Antibody variants against a phosphopantetheine attachment site family protein

The starting design is an antibody Fv that sits over the N-terminal segment of its target, a phosphopantetheine attachment site family protein, and reaches onto the neighbouring helices.

Target: MTTAINTLELLRKEAAKILNIEAVESNVGLGELGIDSLNVVELIVFCEQLYGSIDPEQLNITQYTTLEQLDAQLHEQQTA

Starting design: VH: QITLKESGPTLVKPTQTLTLTCTFSGFSLSTGVIRFSWIRQPPGKALEWLASIRRKDNKNYNPSLKSRLTVTKDTSKNQVVLTMTNMDPVDTATYYCARDSLEDPGYWGQGTLVTVSS VL: DIQMTQSPSSLSTSVGDRVTITCRASQDIKKFLAWYQQKPGKAPKLLIYDANTLKSGVASRFSGSGSGTDFTFTISSLQPEDVATYFCQQGHETPLTFGQGTKLEIK

This is the structural model for those sequences.
């Protein structure tokens, strides 16, 4: 998936905001970033705001999931 | 067919506030990543991005102009509105509204020339 | 802020020639680079986004390449209707920024 809108950068900035830190790496697992079960909910709400209609049940989100992988899954949902 | 059209005054006096409206049609706001942007181009010069707004009113402003800019969206009227305060002759430019989406970017209005002079 | 520097600032060449325009970003913008064509008195027209993706309906003689900081726009065989100003735009982060443009003419 290619795009003129850098959705990964938007996710990275939101994750940093949720964690109240300056920056996060996009290729590090959510658990290693310090994202807990409450933070995951906040992140998914942001994903719905950014992407519109999404199916959270079809997202594969674990402590090992990276922001890159989350963004890729969301891009895949945007195609039929 | 996706369309965008800018409307508003074409002549503004220094210190006045400019309000421009972008009226859009031909696409849904319910799905997908969508961003509206305001961009201006002074005669013979490069394009300058002013502000953007996304579906849930997430906004970004050019930091050099942030104190003078407000962008809002009224989805019931299919409108995006830019307000720019304290206009000056250096703000004379063609103002464009543009819409990007994840897989179908790069739709621009025809632009509207705004001249700022006494 | 990410500065976009285009080269050359103007170019005059013949119909059928290969045209190459470059754009350099002051920092890594990954592949978030678009190329626009603008004719006098008209709105910009998007040709290429994500560095190398041709927008639907755009002629195949236009292409783009590059990633990171160095990007290239190519017209494989110049046509009379390609006389315009071409510019790049980075979409990696705000503020979104544009190159100063390359004016393309036929000699």
């Amino acid at each position: 998936m290619t795009t003129a809108i850098n959705t990964l950068e938007l996710l990275r900035k939101e994750a940093a905001k949720i964690l109240n830190i300056e920056a996060v790496e996009s290729n590090v697992g959510l658990g290693e970033l310090g994202i807990d079960s409450l933070n995951v909910v906040e992140l998914i709400v942001f994903c719905e705001q950014l992407y519109g209609s999404i199916d959270p049940e079809q997202l594969n989100i674990t402590q090992y999931t990276t922001l890159e992988q989350l963004d890729a899954q969301l891009h895949e949902q945007q195609t039929a | 067919q996706i369309t965008l059209k800018e409307s508003g005054p074409t002549l503004v006096k220094p210190t006045q506030t400019l309000t421009l409206t972008c009226t859009f049609s031909g696409f849904s706001l319910s799905t997908g990543v969508i961003r509206f942007s305001w961009i201006r181009q002074p005669p013979g010069k490069a394009l300058e991005w002013l502000a953007s707004i996304r579906r849930k009113d997430n906004k970004n402003y050019n930091p050099s102009l942030k104190s003078r800019l407000t962008v809002t969206k009224d989805t019931s009227k299919n409108q995006v509105v830019l307000t720019m305060t304290n206009m000056d002759p250096v703000d004379t430019a063609t103002y464009y509204c543009a819409r990007d989406s994840l897989e179908d970017p790069g739709y621009w209005g025809q632009g509207t020339l705004v001249t700022v002079s006494s | 802020d990410i500065q976009m520097t285009q080269s050359p600032s103007s170019l005059s060449t013949s119909v059928g020639d290969r045209v190459t325009i470059t754009c350099r970003a002051s920092q890594d913008i990954k592949k978030f680079l678009a190329w626009y064509q603008q004719k006098p008195g008209k709105a910009p027209k998007l040709l290429i986004y994500d560095a190398n993706t041709l927008k639907s309906g755009v002629a195949s003689r236009f292409s783009g390449s590059g990633s990171g900081t160095d990007f290239t726009f190519t017209i494989s065989s110049l046509q009379p209707e390609d006389v315009a100003t071409y510019f790049c735009q980075q979409g990696h982060e705000t503020p979104l920024t544009f190159g100063q443009g390359t004016k393309l003419e036929i000699k």

Antibody residues are marked HC (heavy chain) or LC (light chain), and numbering is sequential along each chain. Target Ile5 lies among HC Val33, Arg35 and Asp100 and LC Phe32, while LC Tyr49 and Asp50 and HC Leu102 and Pro105 cover target Thr2 to Ala4. On the helical side, HC Arg54 meets target Leu10, HC Lys56 rests against target Gln49, and HC Gly32 forms a main-chain hydrogen bond with target Tyr51.

All structures and outcomes here come from computed models assessed at the interface, not from measurements. Each candidate is made from the best design so far, the incumbent, and compared with it.

1. HC G32I, in CDR-H1, makes the modelled interaction far weaker. The glycine bonds backbone to backbone with target Tyr51, whereas the isoleucine cannot be placed reliably. Such a close approach may leave no room for a branched side chain.

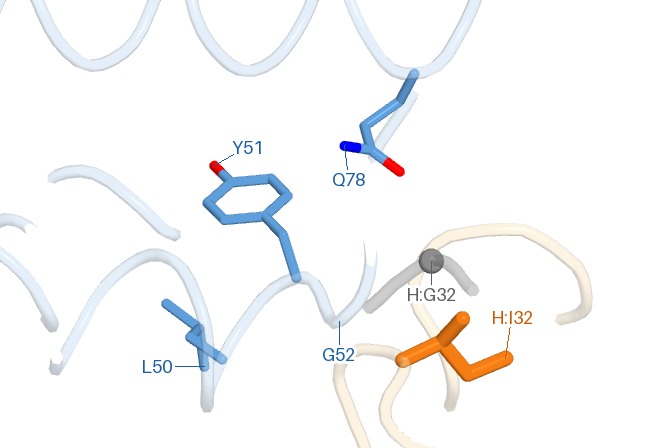
HC G32I beside target Leu50, Tyr51 and Gly52, with the old side chain in gray, the new one in orange and target residues in blue. The close-ups each come from a single predicted structure, whose polar contacts are dashed; a bond that most other predictions lack is treated as absent in the text.

2. With HC R35K, also in CDR-H1, the modelled interaction gets weaker. Arginine lies against target Ile5, but the lysine's position is uncertain. Since the charge is conserved, arginine's reach or flat guanidinium group may be what counts.

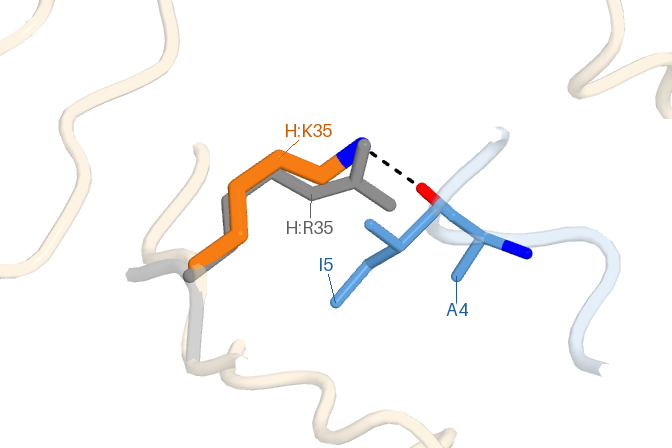
HC R35K with target Ala4 and Ile5.

3. HC R54Y and N60E together, in CDR-H2, make the modelled interaction far stronger, and this candidate becomes the incumbent. HC Tyr54 keeps the arginine's contact with target Leu10 and adds Leu50, plausibly a better match for this nonpolar patch. HC Glu60 forms a salt bridge with target Lys13, where asparagine had no consistent partner. Either edit, or both, could supply the gain.

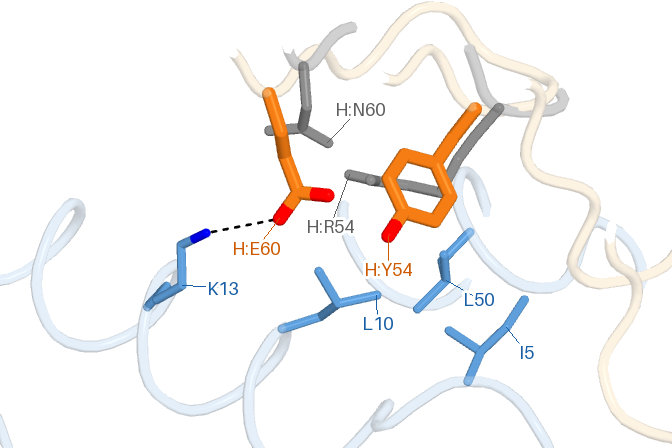
HC R54Y and N60E with target Leu10, Lys13 and Leu50.

4. HC L102V, in CDR-H3, weakens the modelled interaction. In the incumbent, leucine touches target Thr3 and makes a main-chain hydrogen bond with target Ala4. Valine meets target Thr3 and His75 but lacks that bond, and LC Tyr49 loses target Thr2. Branching next to the backbone may shift how the loop sits.

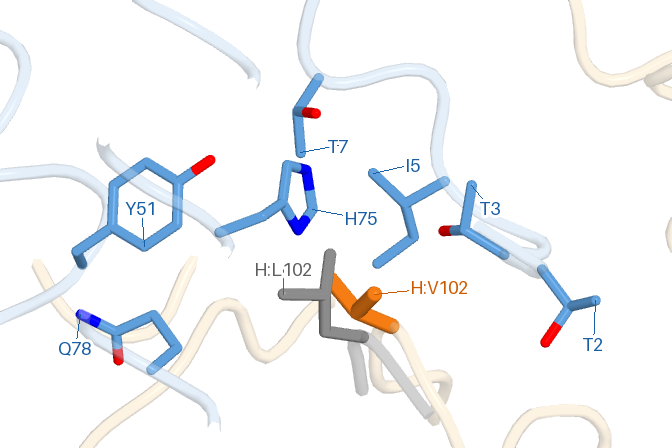
HC L102V among target Thr3, Ile5, His75 and Gln78.

5. The modelled interaction gets weaker with LC F32W, in CDR-L1. Phenylalanine rests on target Asn6, and tryptophan spreads across Thr3 and Ile5 as well. The added contacts do not explain the loss, though the larger ring may fit awkwardly.

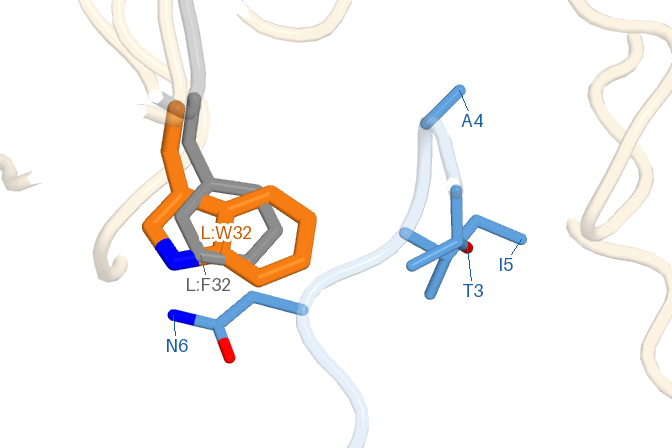
LC F32W alongside target Thr3 to Asn6.

6. Combining HC R55H in CDR-H2 with LC Y49K in the framework gives a weaker modelled interaction. HC Arg55 hydrogen-bonds to the backbone of target Gln49, while histidine only grazes Gly52. LC Tyr49 covers target Thr2 and Ala4, while lysine hardly reaches Thr2. The salt bridge to target Lys13 also disappears, and the cost cannot be divided between the edits.

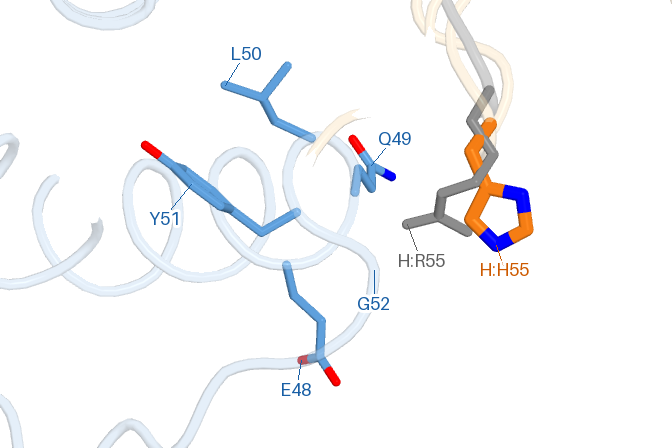
HC R55H near target Gln49 to Gly52.

7. LC F32P leaves the modelled interaction far weaker. Proline retains little of the ring's contact with target Asn6. Nearby, LC Asp50 loses its packing and hydrogen bond with target Thr3, and LC Tyr49 loses target Thr2, suggesting that the light chain's whole hold on the N-terminal segment is disturbed.

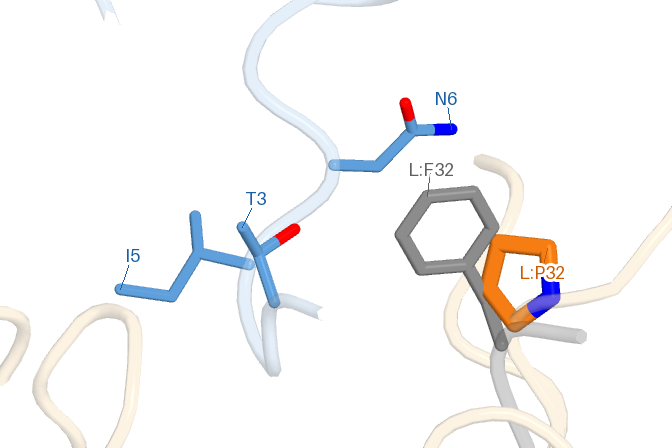
LC F32P with target Thr3, Ile5 and Asn6.

8. With LC D50H in CDR-L2 and LC T94R in CDR-L3, the modelled interaction gets weaker. Histidine still lies on target Thr2 and Thr3 but lacks the aspartate's hydrogen bond to the Thr3 backbone. Arginine skims target Leu10 and, like threonine before it, Lys13. HC Glu60 loses its salt bridge, perhaps because of the new positive charge. Contacts gained elsewhere do not compensate, and neither edit can be singled out.

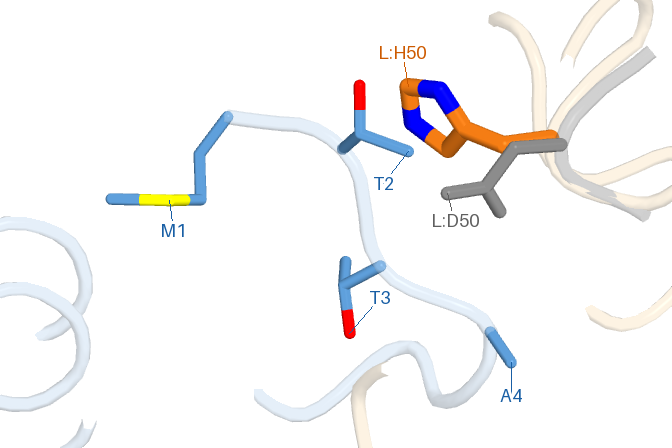
LC D50H beside target Met1 to Ala4.

9. HC Y54I with E60D leaves the modelled interaction about the same, so the incumbent stays. Isoleucine keeps target Leu50 but gives up Leu10, and the shorter aspartate loses the salt bridge to target Lys13. New packing by HC Arg55 along target Leu50 to Gly52 may offset these losses, or they may simply cost little.

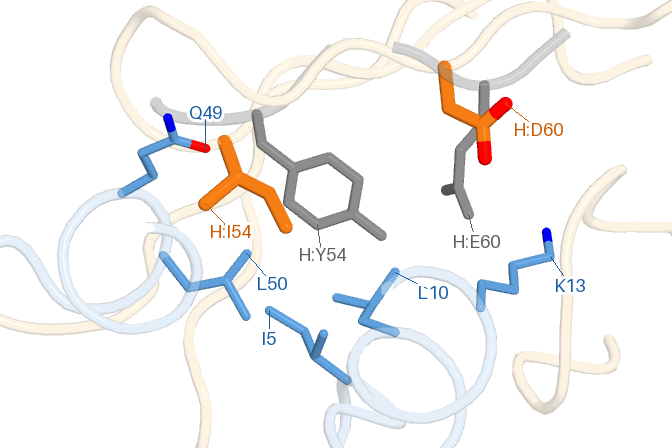
HC Y54I and E60D with target Leu10, Lys13 and Leu50.

10. LC Y49T makes the modelled interaction far weaker. The tyrosine lies across target Thr2 and Ala4, whereas threonine makes only glancing contact with Thr3 and Ala4. This framework position seems to provide a broad surface that a small side chain cannot replace, consistent with the poor contact made by lysine in candidate 6.

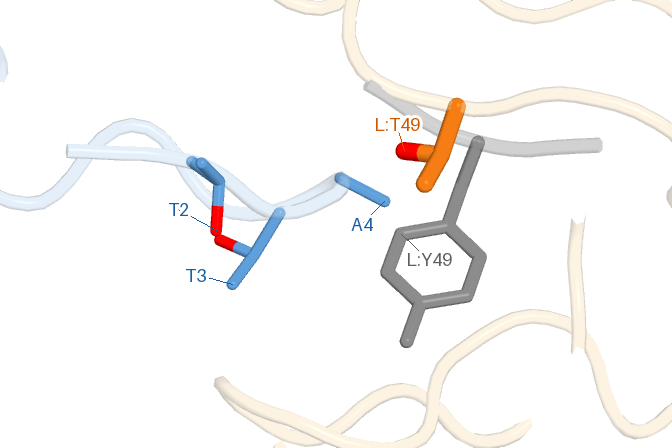
LC Y49T with target Thr2, Thr3 and Ala4.

11. The modelled interaction gets stronger with HC K56I, in CDR-H2, and the edit is carried forward. Lysine touches target Gln49, while isoleucine also engages Phe46 and Leu50, a nonpolar surface that probably prefers an uncharged hydrocarbon. The neighbours adjust: HC Arg55 gains a hydrogen bond to the backbone of target Leu50, HC Tyr54 leaves that leucine, and HC Leu102 picks up target Tyr51.

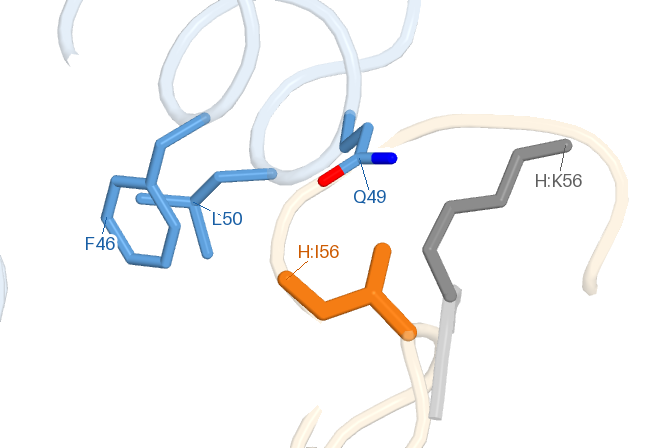
HC K56I with target Phe46, Gln49 and Leu50.

12. HC N58L, in the same loop, strengthens the modelled interaction and joins the incumbent. Asparagine only brushes target Phe46, and leucine only brushes Leu10, although HC Leu102 gains target Gln78. These contacts offer little explanation. A nonpolar side chain may just suit the rim of this hydrophobic patch.

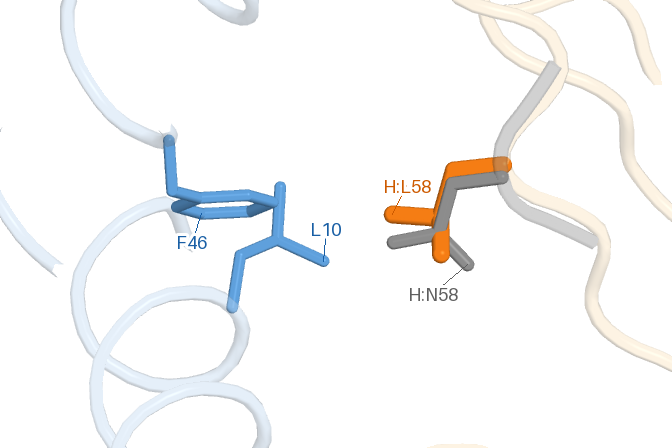
HC N58L near target Leu10 and Phe46.

13. Pairing HC G32M with LC K30N, in CDR-L1, gives a far weaker modelled interaction. Methionine sits loosely by target Leu50 and Tyr51, without the glycine's main-chain bond. Hydrogen bonds from HC Thr31 to target Tyr51 and from HC Leu102 to target Ala4 go too. LC position 30 has no persistent contact either way, so the HC edit is the likelier cause, in line with candidate 1, though it is not isolated here.

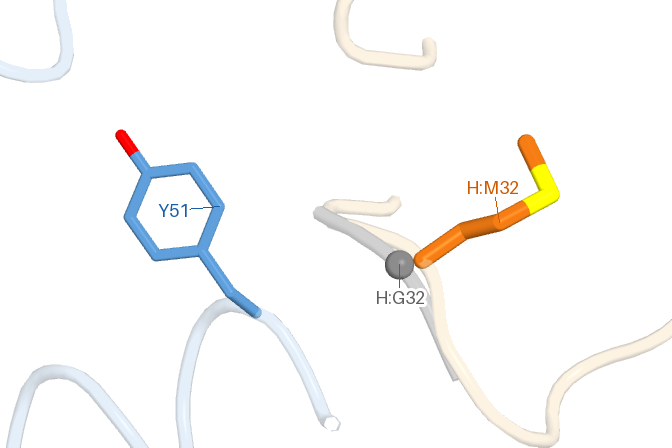
HC G32M beside target Tyr51.

14. After HC S101G, in CDR-H3, the modelled interaction is essentially unchanged, and the edit is not kept. Serine makes marginal contact with target Ala4 and Ile5, as glycine does with Thr3 and Ile5. HC Leu102 loses its bond to target Ala4 at no evident cost, so that loss alone probably does not explain candidate 4.

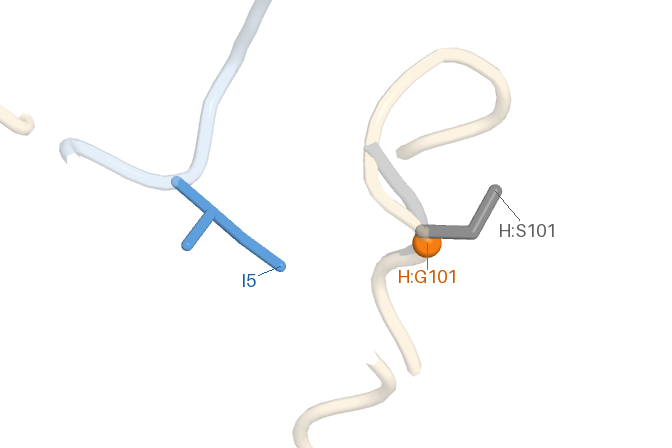
HC S101G beside target Ile5.

15. HC E60D on its own holds the modelled interaction about level, and glutamate is retained. The salt bridge to target Lys13 dwindles to a slight touch, so the bridge itself appears dispensable. Aspartate is still negative, however, and a looser attraction to the lysine may remain.

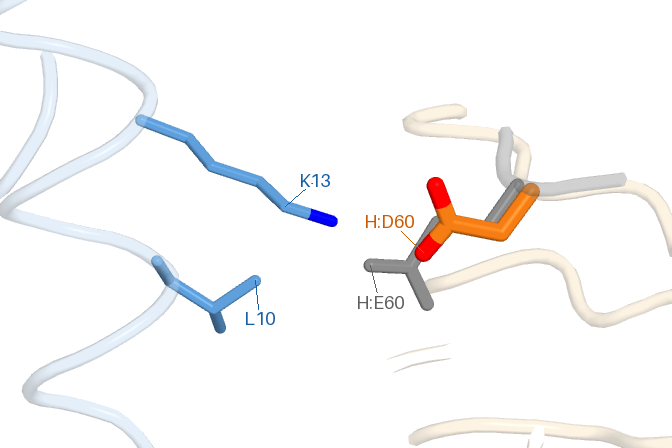
HC E60D with target Leu10 and Lys13.

16. LC F32L makes no clear difference to the modelled interaction, and the incumbent stands. Leucine rests on target Asn6 as phenylalanine does, although HC Leu102 again loses its bond to target Ala4. Set beside tryptophan and proline, this suggests that size and shape matter more here than aromaticity.

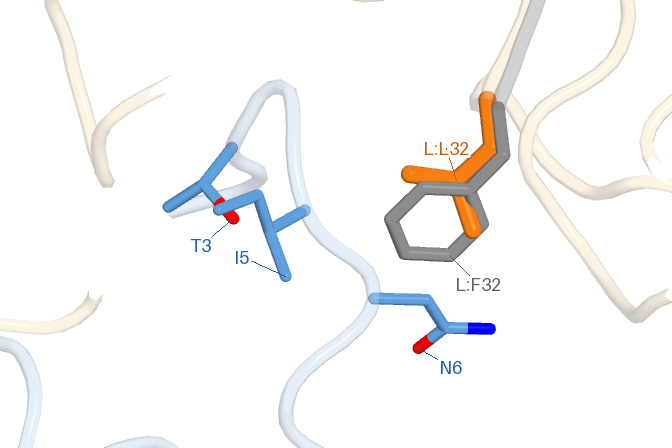
LC F32L with target Thr3, Ile5 and Asn6.

The best design overall is candidate 12, which carries HC R54Y, N60E, K56I and N58L, all in CDR-H2. Its modelled interaction is far stronger than that of the starting design, and its interface is predicted with confidence.

Final design: VH: QITLKESGPTLVKPTQTLTLTCTFSGFSLSTGVIRFSWIRQPPGKALEWLASIYRIDLKEYNPSLKSRLTVTKDTSKNQVVLTMTNMDPVDTATYYCARDSLEDPGYWGQGTLVTVSS VL: DIQMTQSPSSLSTSVGDRVTITCRASQDIKKFLAWYQQKPGKAPKLLIYDANTLKSGVASRFSGSGSGTDFTFTISSLQPEDVATYFCQQGHETPLTFGQGTKLEIK

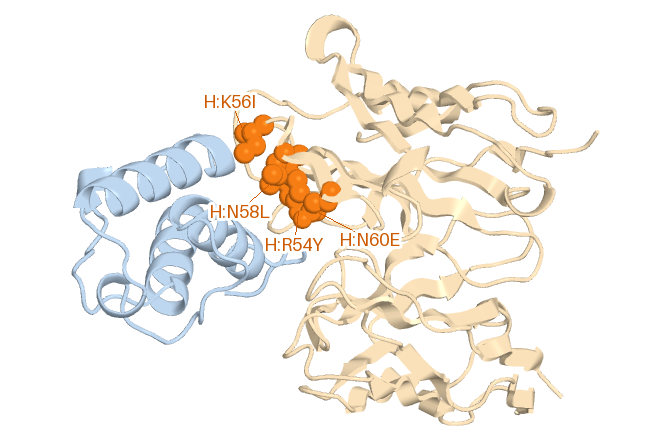
The whole final complex, with the target in pale blue, the antibody in pale orange and side chains that differ from the start as orange spheres.

The predictions favor a binder that holds both the target's N-terminal segment and the adjoining helical surface. Along target Thr2 to Asn6, they prefer tyrosine at LC 49, arginine at HC 35, leucine at HC 102, and a moderately sized hydrophobic residue, phenylalanine or leucine, at LC 32. LC Asp50 and HC Arg55 hydrogen-bond to the target backbone and look worth keeping, though each is changed only alongside another edit.

Facing target Leu10, Phe46 and Leu50, the predictions favor nonpolar side chains at HC 56 and 58, and probably at HC 54. Either acidic residue serves at HC 60 near target Lys13, and HC 32 is best left as glycine, its backbone against target Tyr51. The changes to avoid, on these models, are bulk at HC 32, a small side chain at LC 49, proline or tryptophan at LC 32, and the seemingly conservative swaps to lysine at HC 35 and valine at HC 102.